# Side-chain swaps in a minibinder against a DUF6883 domain-containing protein

The target is a DUF6883 domain-containing protein from the Terrabacteria group, and the sequence used here may be just one domain of it.

Target sequence: MNAPARLEFPIAKAQYLFSSAAEAGVGGDKQKFWREVMGFESPEAIRDAIIAQISLELLQPVGQNDYGERYQAIILVTGRSGVSWQIRTGWIVLFGEDIARFVTAFPQRFGRQQ

Starting design, a minibinder of 66 residues: SAEAAYEAMEELFFNTLMRLHDLLKAGEIDRAERVNNEFVALLERLGYEGIRQRNIANFRKLKARQ

The predicted pose of the binder on its target:
């Protein structure tokens, strides 16, 4: 297995979660999630909260695209509000690299909690 | 299909969180309490105890911010 050796979280991806989804008008409820329900006040706060919970061992391969190997991990994130929710994170390891780069994140469905 | 039903359940749980937030922000505290109580009862009936407790804690945090 060609496991990644480290993680990177480009701030632009956190900026997307913080800003663009809130303005897109797509399913308004999900766009409020990061800023209002979780209470994150900056893109950096979102990034730091995700990085605090993620680890290389949590990454599960989910297939390839034209650019590299895709991975996902589900983590429990607590916002500044104190609200905790499971977050599905998506990562890419570009062909020829050993770095898992953050792509996006979504609030996870209500799944196994046993 | 089972996959479609599962996705519908996922949207229900997430949408309830978002609805509670909207009600509290609008000052509709009594309505938010009723929606939350009904949802907590549903989670109990379905046997999702861990998530039921998290929802109770989350709702409490949301209320405290208003």
């Amino acid at each position: 297995m060609n496991a990644p050796a480290r993680l990177e979280f480009p701030i632009a991806k956190a900026q997307y979660l913080f800003s663009s989804a809130a303005e897109a008008g797509v399913g308004g409820d999900k766009q409020k999630f990061w800023r209002e329900v979780m209470g994150f006040e900056s893109p950096e706060a979102i990034r730091d909260a995700i990085i605090a919970q993620i680890s290389l061992e949590l990454l599960q391969p989910v297939g390839q695209n034209d650019y590299g190997e895709r991975y996902q991990a589900i983590i429990l994130v607590t916002g500044r509000s104190g609200v905790s929710w499971q977050i599905r994170t998506g990562w890419i390891v570009l062909f020829g690299e050993d770095i898992a780069r953050f792509v996006t994140a979504f609030p996870q469905r209500f799944g196994r909690q046993q | 299909s089972a996959e479609a039903a599962y996705e519908a359940m996922e949207e229900l749980f997430f949408n309830t969180l978002m609805r509670l937030h909207d009600l509290l922000k609008a000052g509709e505290i009594d309505r938010a309490e009723r929606v939350n109580n009904e949802f907590v009862a549903l989670l109990e009936r379905l046997g999702y105890e861990g998530i039921r407790q998290r929802n109770i804690a989350n709702f409490r945090k949301l209320k405290a911010r208003q």

The site on the target spans a helix carrying K32, F33, E36 and V37, strand residues G82 to W85 and P107, and loop residues including S81, R109 and F110. It offers aromatic and aliphatic surface alongside charged side chains, and the binder faces it with helices 1 and 3.

All structures and outcomes described here are computed, and none is measured in an experiment. Each round makes one swap in the working design, the best variant so far, and is judged against it.

Round 1. The swap L17->Y changes a leucine on binder helix 1 that rests against target F33, V37 and W85. Predicted affinity decreases sharply, and leucine stays. The variant cannot be placed on the target with confidence, so there are no new contacts to read. A plausible reason is that tyrosine's large ring and polar hydroxyl fit poorly into this hydrophobic patch.

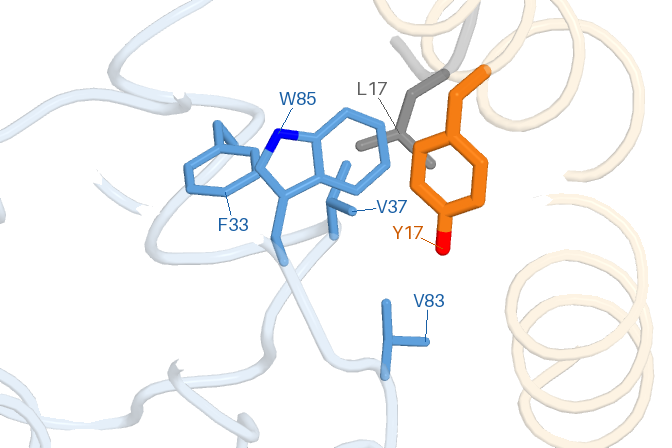
L17->Y beside target F33, V37, V83 and W85, with the old side chain in gray, the new one in orange and target residues in blue. These views use one predicted model apiece and draw its polar contacts as dashes; a bond that most other predictions lack is treated as absent in the text.

Round 2. F13->A removes a ring on helix 1 that lies against target F110. The swap is predicted to boost binding greatly, and A13 enters the working design. Alanine only grazes target W85, but the surrounding interface shifts. Binder E7 now meets F110, while binder E11 forms a salt bridge and N15 a hydrogen bond with target R109. In exchange, binder E10, L17 and R54 give up their packing against target R109, F33 and S84, respectively. The bulky ring may have kept helix 1 from settling against the target loop.

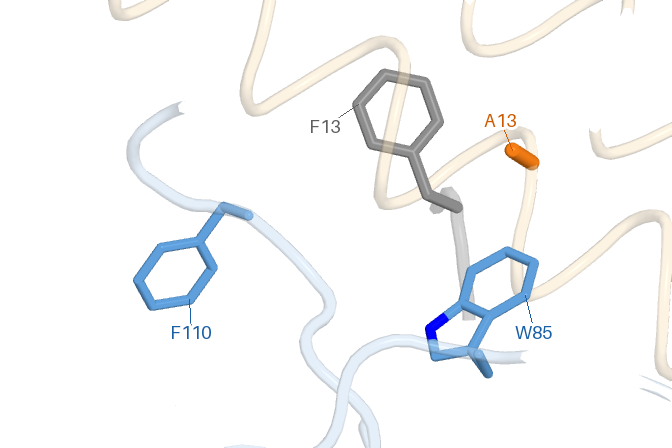
F13->A, shown with target W85 and F110.

Round 3. E10->D shortens a helix 1 glutamate that brushes target W85, Q86 and R109. The predicted effect is negative, so E10 remains. Aspartate makes a hydrogen bond to the backbone of target G111, but the one between binder N15 and R109 disappears. That trade may be unfavorable, and aspartate also tends to support a helix less well than glutamate.

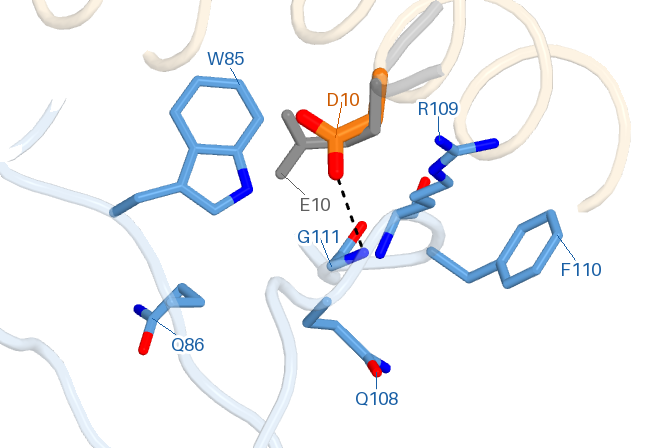
E10->D near target W85, Q86, R109 and G111.

Round 4. On helix 3, K61->A trims a lysine that leans on target G82. Predicted affinity increases, and A61 is carried forward. Alanine keeps the G82 contact and, in this model, also touches target V83. A small, helix-friendly side chain probably suits a position so close to the target strand.

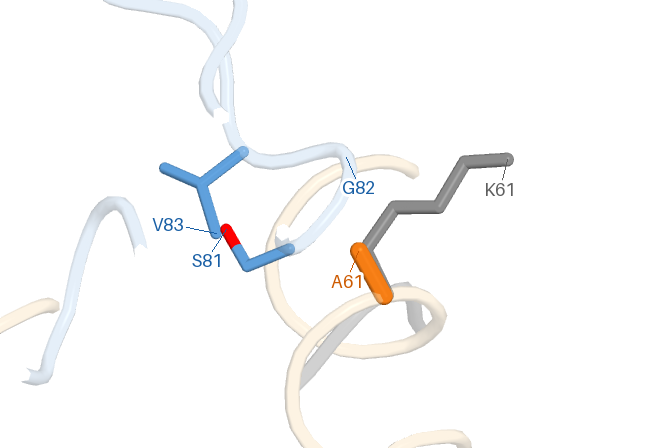
K61->A opposite target S81, G82 and V83.

Round 5. F14->E replaces a helix 1 phenylalanine nestled among target F33, W85, P107 and R109. This is predicted to diminish binding severely, and the swap is dropped. No reliable bound arrangement emerges. Although glutamate could in principle pair with R109, it likely pays heavily for putting a charge among nonpolar rings and leaving their surfaces uncovered.

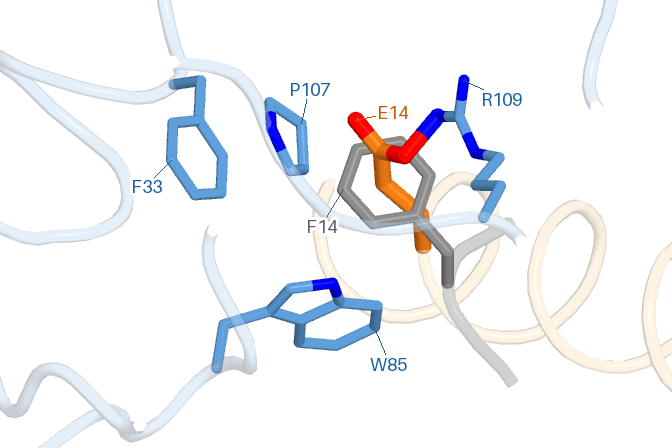
F14->E among target F33, W85, P107 and R109.

Round 6. Near the start of helix 1, E7->I exchanges a glutamate lying against target F110 for a branched hydrophobic residue. Predicted affinity is essentially unchanged, and the working design keeps E7. Isoleucine touches both F110 and target G111. The added contact seems to be worth little, perhaps because it lies at the rim of the interface.

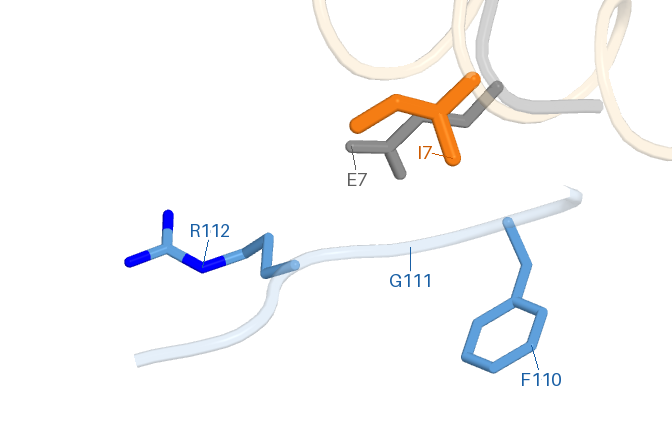
E7->I alongside target F110, G111 and R112.

Round 7. F14->L puts an aliphatic side chain in place of the binder ring that contacts target F33, W85, P107 and R109. The predicted effect is strongly negative, so F14 stays. Leucine reaches the same target residues, yet binder N15 loses its hydrogen bond to R109 and binder L17 loses touch with target V83. Having the same neighbors does not guarantee the same fit: the broad, flat ring probably fills this space in a way that also positions the rest of the helix.

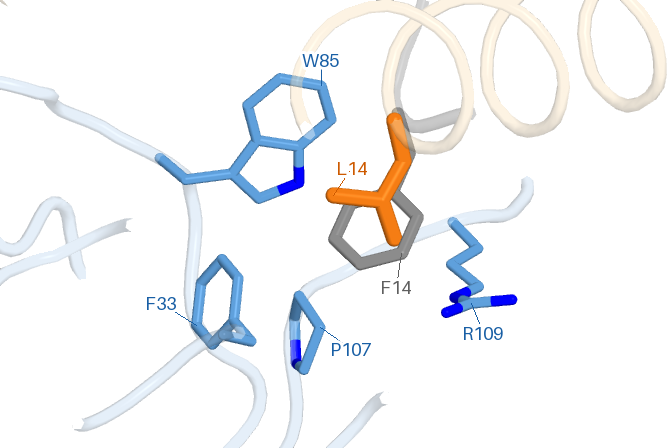
F14->L, with target F33, W85, P107 and R109 drawn.

Round 8. F14->I tries isoleucine where the binder's phenylalanine meets target F33, W85, P107 and R109. Predicted affinity decreases steeply, and the working design is unchanged. Isoleucine holds on to F33, W85 and P107 but misses R109. The links from binder N15 to R109 and from binder L17 to target V83 are again lost. Together with the leucine result, this suggests that hydrophobicity cannot make up for the ring's size and shape.

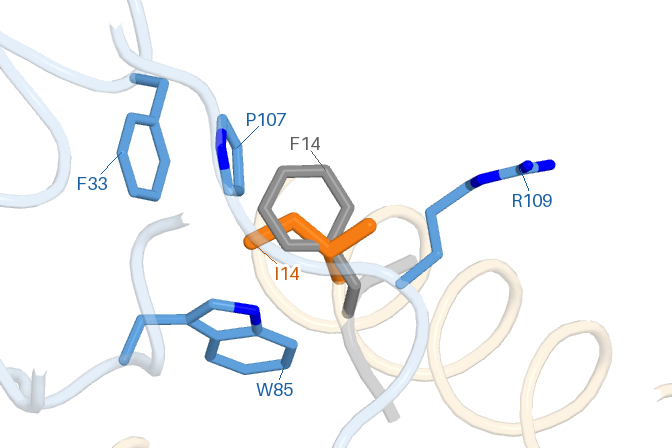
F14->I in the setting of target F33, W85, P107 and R109.

Round 9. L17->F enlarges the helix 1 leucine, which in the working design sits against target V37, V83 and W85. The swap is predicted to diminish binding greatly and is not kept. Phenylalanine contacts the same residues, but L62 on binder helix 3 comes away from V83. The ring may crowd a patch that both binder helices share. That would also fit the tyrosine result, and it suggests that the hydroxyl is not the only difficulty there.

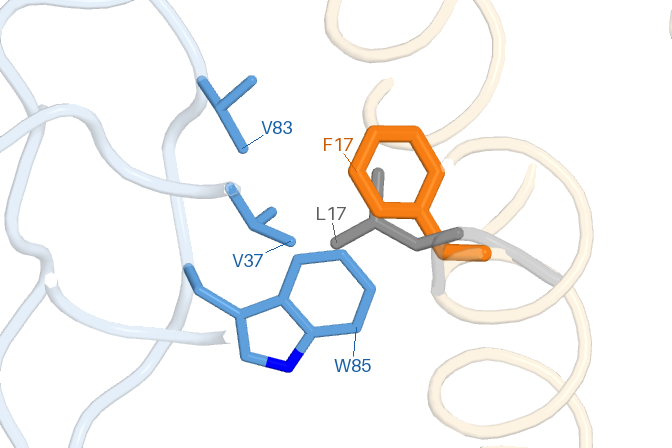
L17->F against target V37, V83 and W85.

Round 10. A61->I adds bulk to the helix 3 alanine that touches target G82 and V83. A large decrease in predicted affinity follows, and alanine is retained. Isoleucine extends its contacts to target S81, while binder L17 loses V83. Since lysine fares better here than isoleucine, the likely trouble is branching close to the backbone, which cannot bend aside as a flexible chain can and may prop the binder away from the strand.

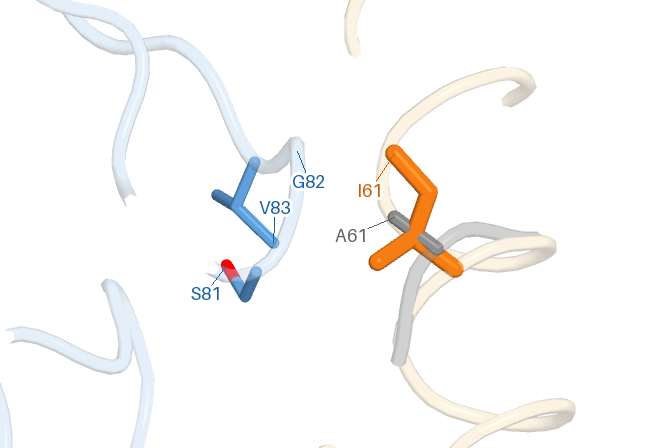
A61->I next to target S81, G82 and V83.

Round 11. H21->F alters a helix 1 histidine that lies against target K32, E36 and V37 and hydrogen-bonds to E36. The predicted effect is neutral, and H21 stays. Phenylalanine preserves the packing without the hydrogen bond, and the bond from binder N15 to target R109 also lapses. A ring covering the target helix may be most of what this position needs. The result also cautions against blaming earlier setbacks on the N15 bond alone.

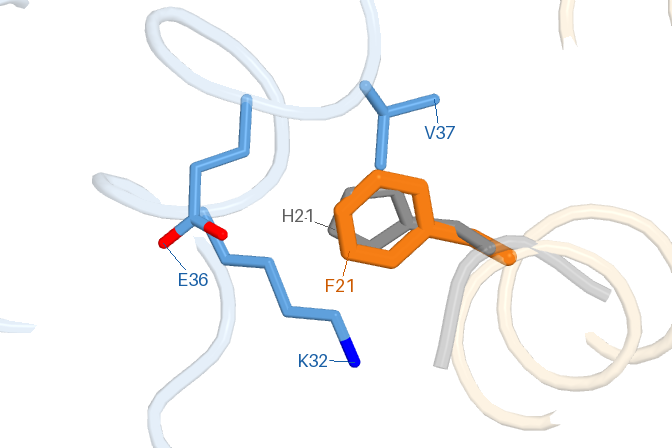
H21->F facing target K32, E36 and V37.

Round 12. L17->K places a lysine where the binder's leucine contacts target V37, V83 and W85. The predicted effect is heavily negative, leaving L17 in place. The model finds no trustworthy position for this variant on the target. Lysine's charged tip would presumably have to shed water among nonpolar side chains that offer nothing in return.

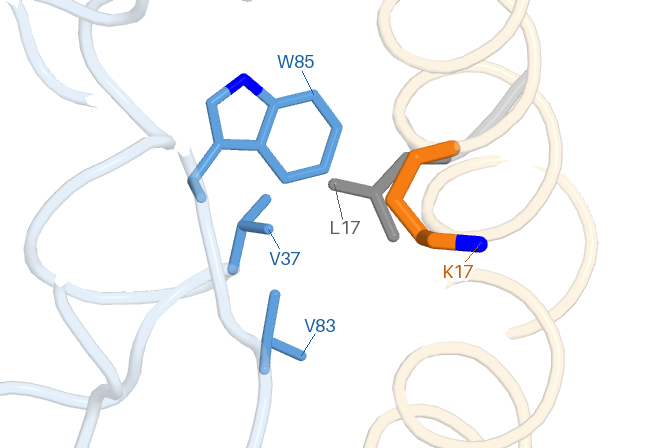
L17->K, shown with target V37, V83 and W85.

Round 13. With F14->P, proline takes the place of the helix 1 ring that sits among target F33, W85, P107 and R109. Predicted affinity decreases by a wide margin, and the swap is discarded. The modelled complex is too uncertain to assign contacts. Proline lacks the backbone NH that a helix uses for hydrogen bonding, so it probably distorts helix 1 as well as removing the aromatic surface.

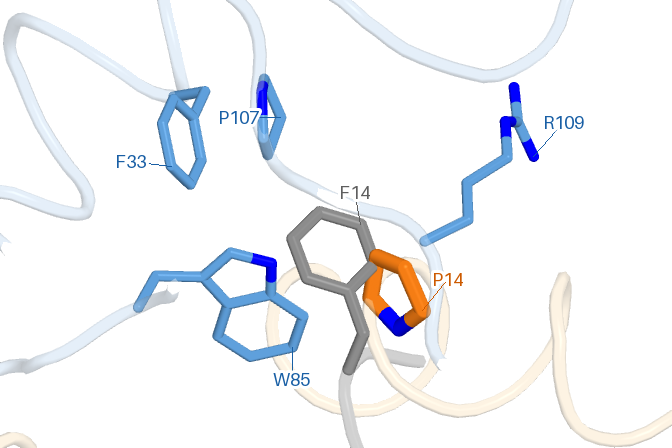
F14->P beside target F33, W85, P107 and R109.

Round 14. Near the end of helix 3, R65->F replaces an arginine resting on target S81. The swap is predicted to boost binding, and F65 joins the working design. Phenylalanine keeps the S81 contact and also reaches target G39. Glycine and serine leave the loop backbone accessible, and a flat ring may cover it better than a flexible, charged chain does.

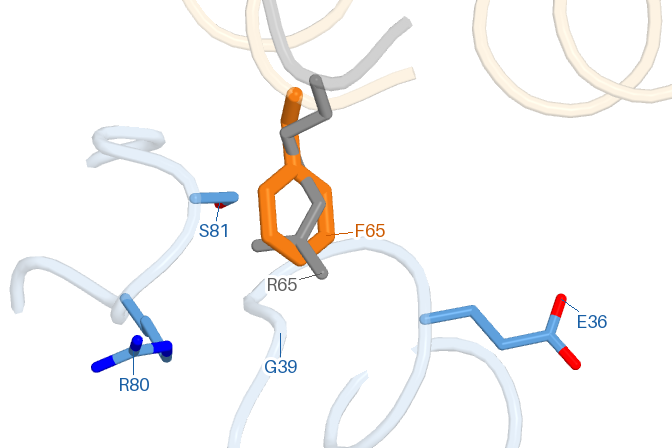
R65->F near target E36, G39, R80 and S81.

Round 15. D22->T changes a helix 1 aspartate that forms a salt bridge with target K32. Predicted binding holds about steady, and D22 is kept. Threonine makes no consistent contact with the target. The bridge therefore appears to contribute little, as is common when water can readily solvate both charges.

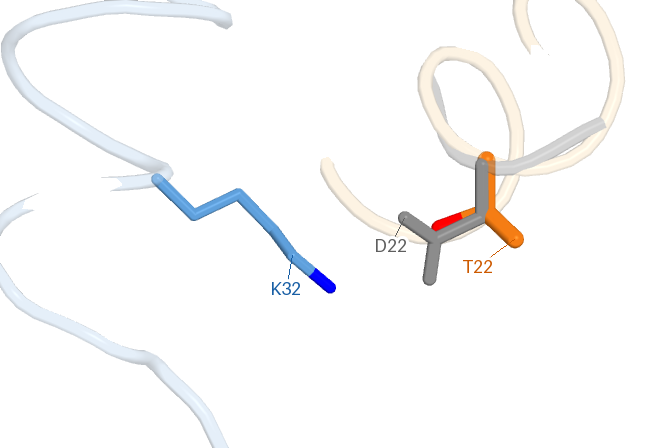
D22->T across from target K32.

Round 16. E7->W brings a large aromatic side chain to the binder position where glutamate touches target F110. There is no appreciable change in predicted affinity, so E7 remains. Tryptophan spreads across target Q108, R109, F110 and G111. As with isoleucine, wider contact with this loop brings no clear benefit, possibly because the side chain lies on the surface without becoming well buried.

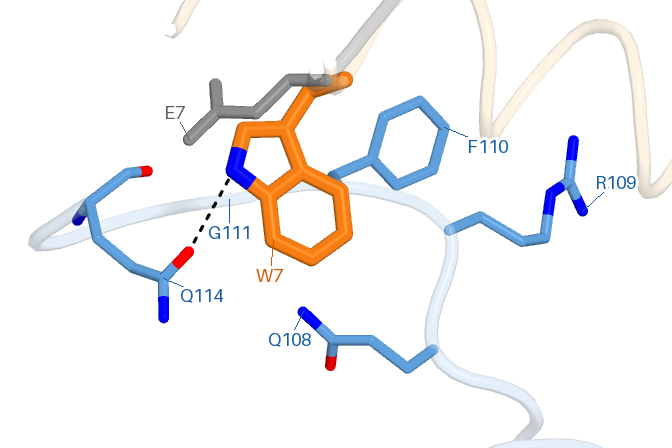
E7->W along target Q108, R109, F110 and G111.

Round 17. E10->L removes the charge from a helix 1 glutamate that now rests against target F110. The predicted effect is negligible, and the working design keeps E10. Leucine instead contacts target W85, Q108 and R109, while binder E11 gains packing against R109 and binder R54 against target S84. These extra contacts do not explain the flat outcome. Since leucine is tolerated and aspartate is unfavorable, reach or helix preference may matter more here than charge.

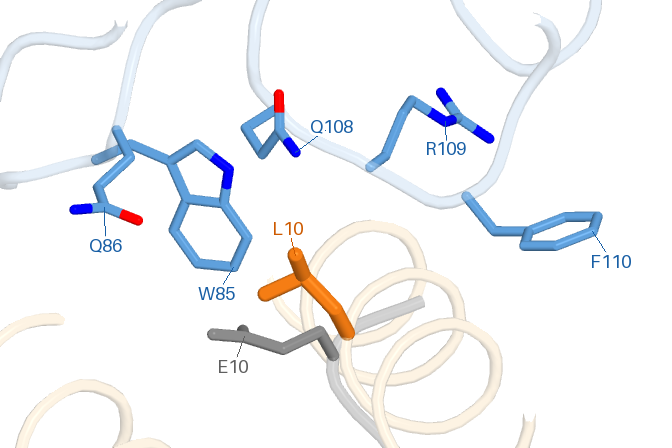
E10->L amid target W85, Q108, R109 and F110.

The best design of the series carries F13->A, K61->A and R65->F. It is predicted to bind far better than the starting design, and its interface is modelled with confidence.

Final sequence: SAEAAYEAMEELAFNTLMRLHDLLKAGEIDRAERVNNEFVALLERLGYEGIRQRNIANFRALKAFQ

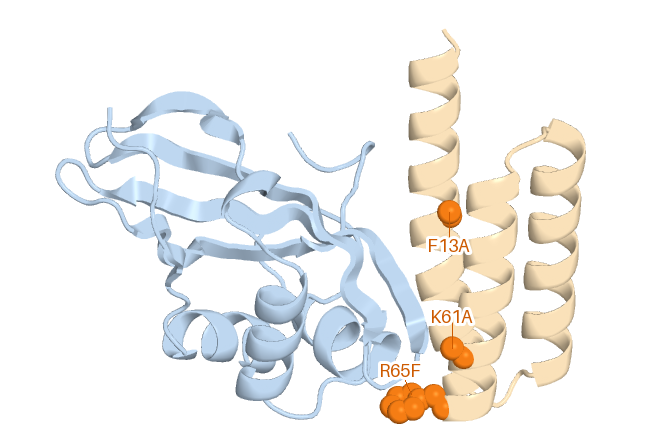
The whole final complex, with the target in pale blue, the binder in pale orange and the side chains that differ from the start as orange spheres.

For this target, the predictions favor a closely fitted hydrophobic center on binder helix 1. Position 14 does best with phenylalanine against target F33, W85, P107 and R109, and position 17 with leucine against target V37, V83 and W85. Binder M18 and L62 extend that packing, and binder N58 hydrogen-bonds to the backbone of target S84, although no swap tests these three.

Around the center, the predictions favor leaving room. Alanine at binder position 13 appears to let E11 and N15 engage target R109, and alanine at 61 suits the close approach to target G82. At binder position 65, phenylalanine against target G39 and S81 is preferred to arginine. Binder positions 7, 21 and 22 tolerate the swaps tried without a predicted gain, as position 10 does leucine.

The changes the predictions advise against in the binder are aliphatic residues, glutamate or proline at 14, aromatic rings or lysine at 17, branched bulk at 61, and aspartate at 10.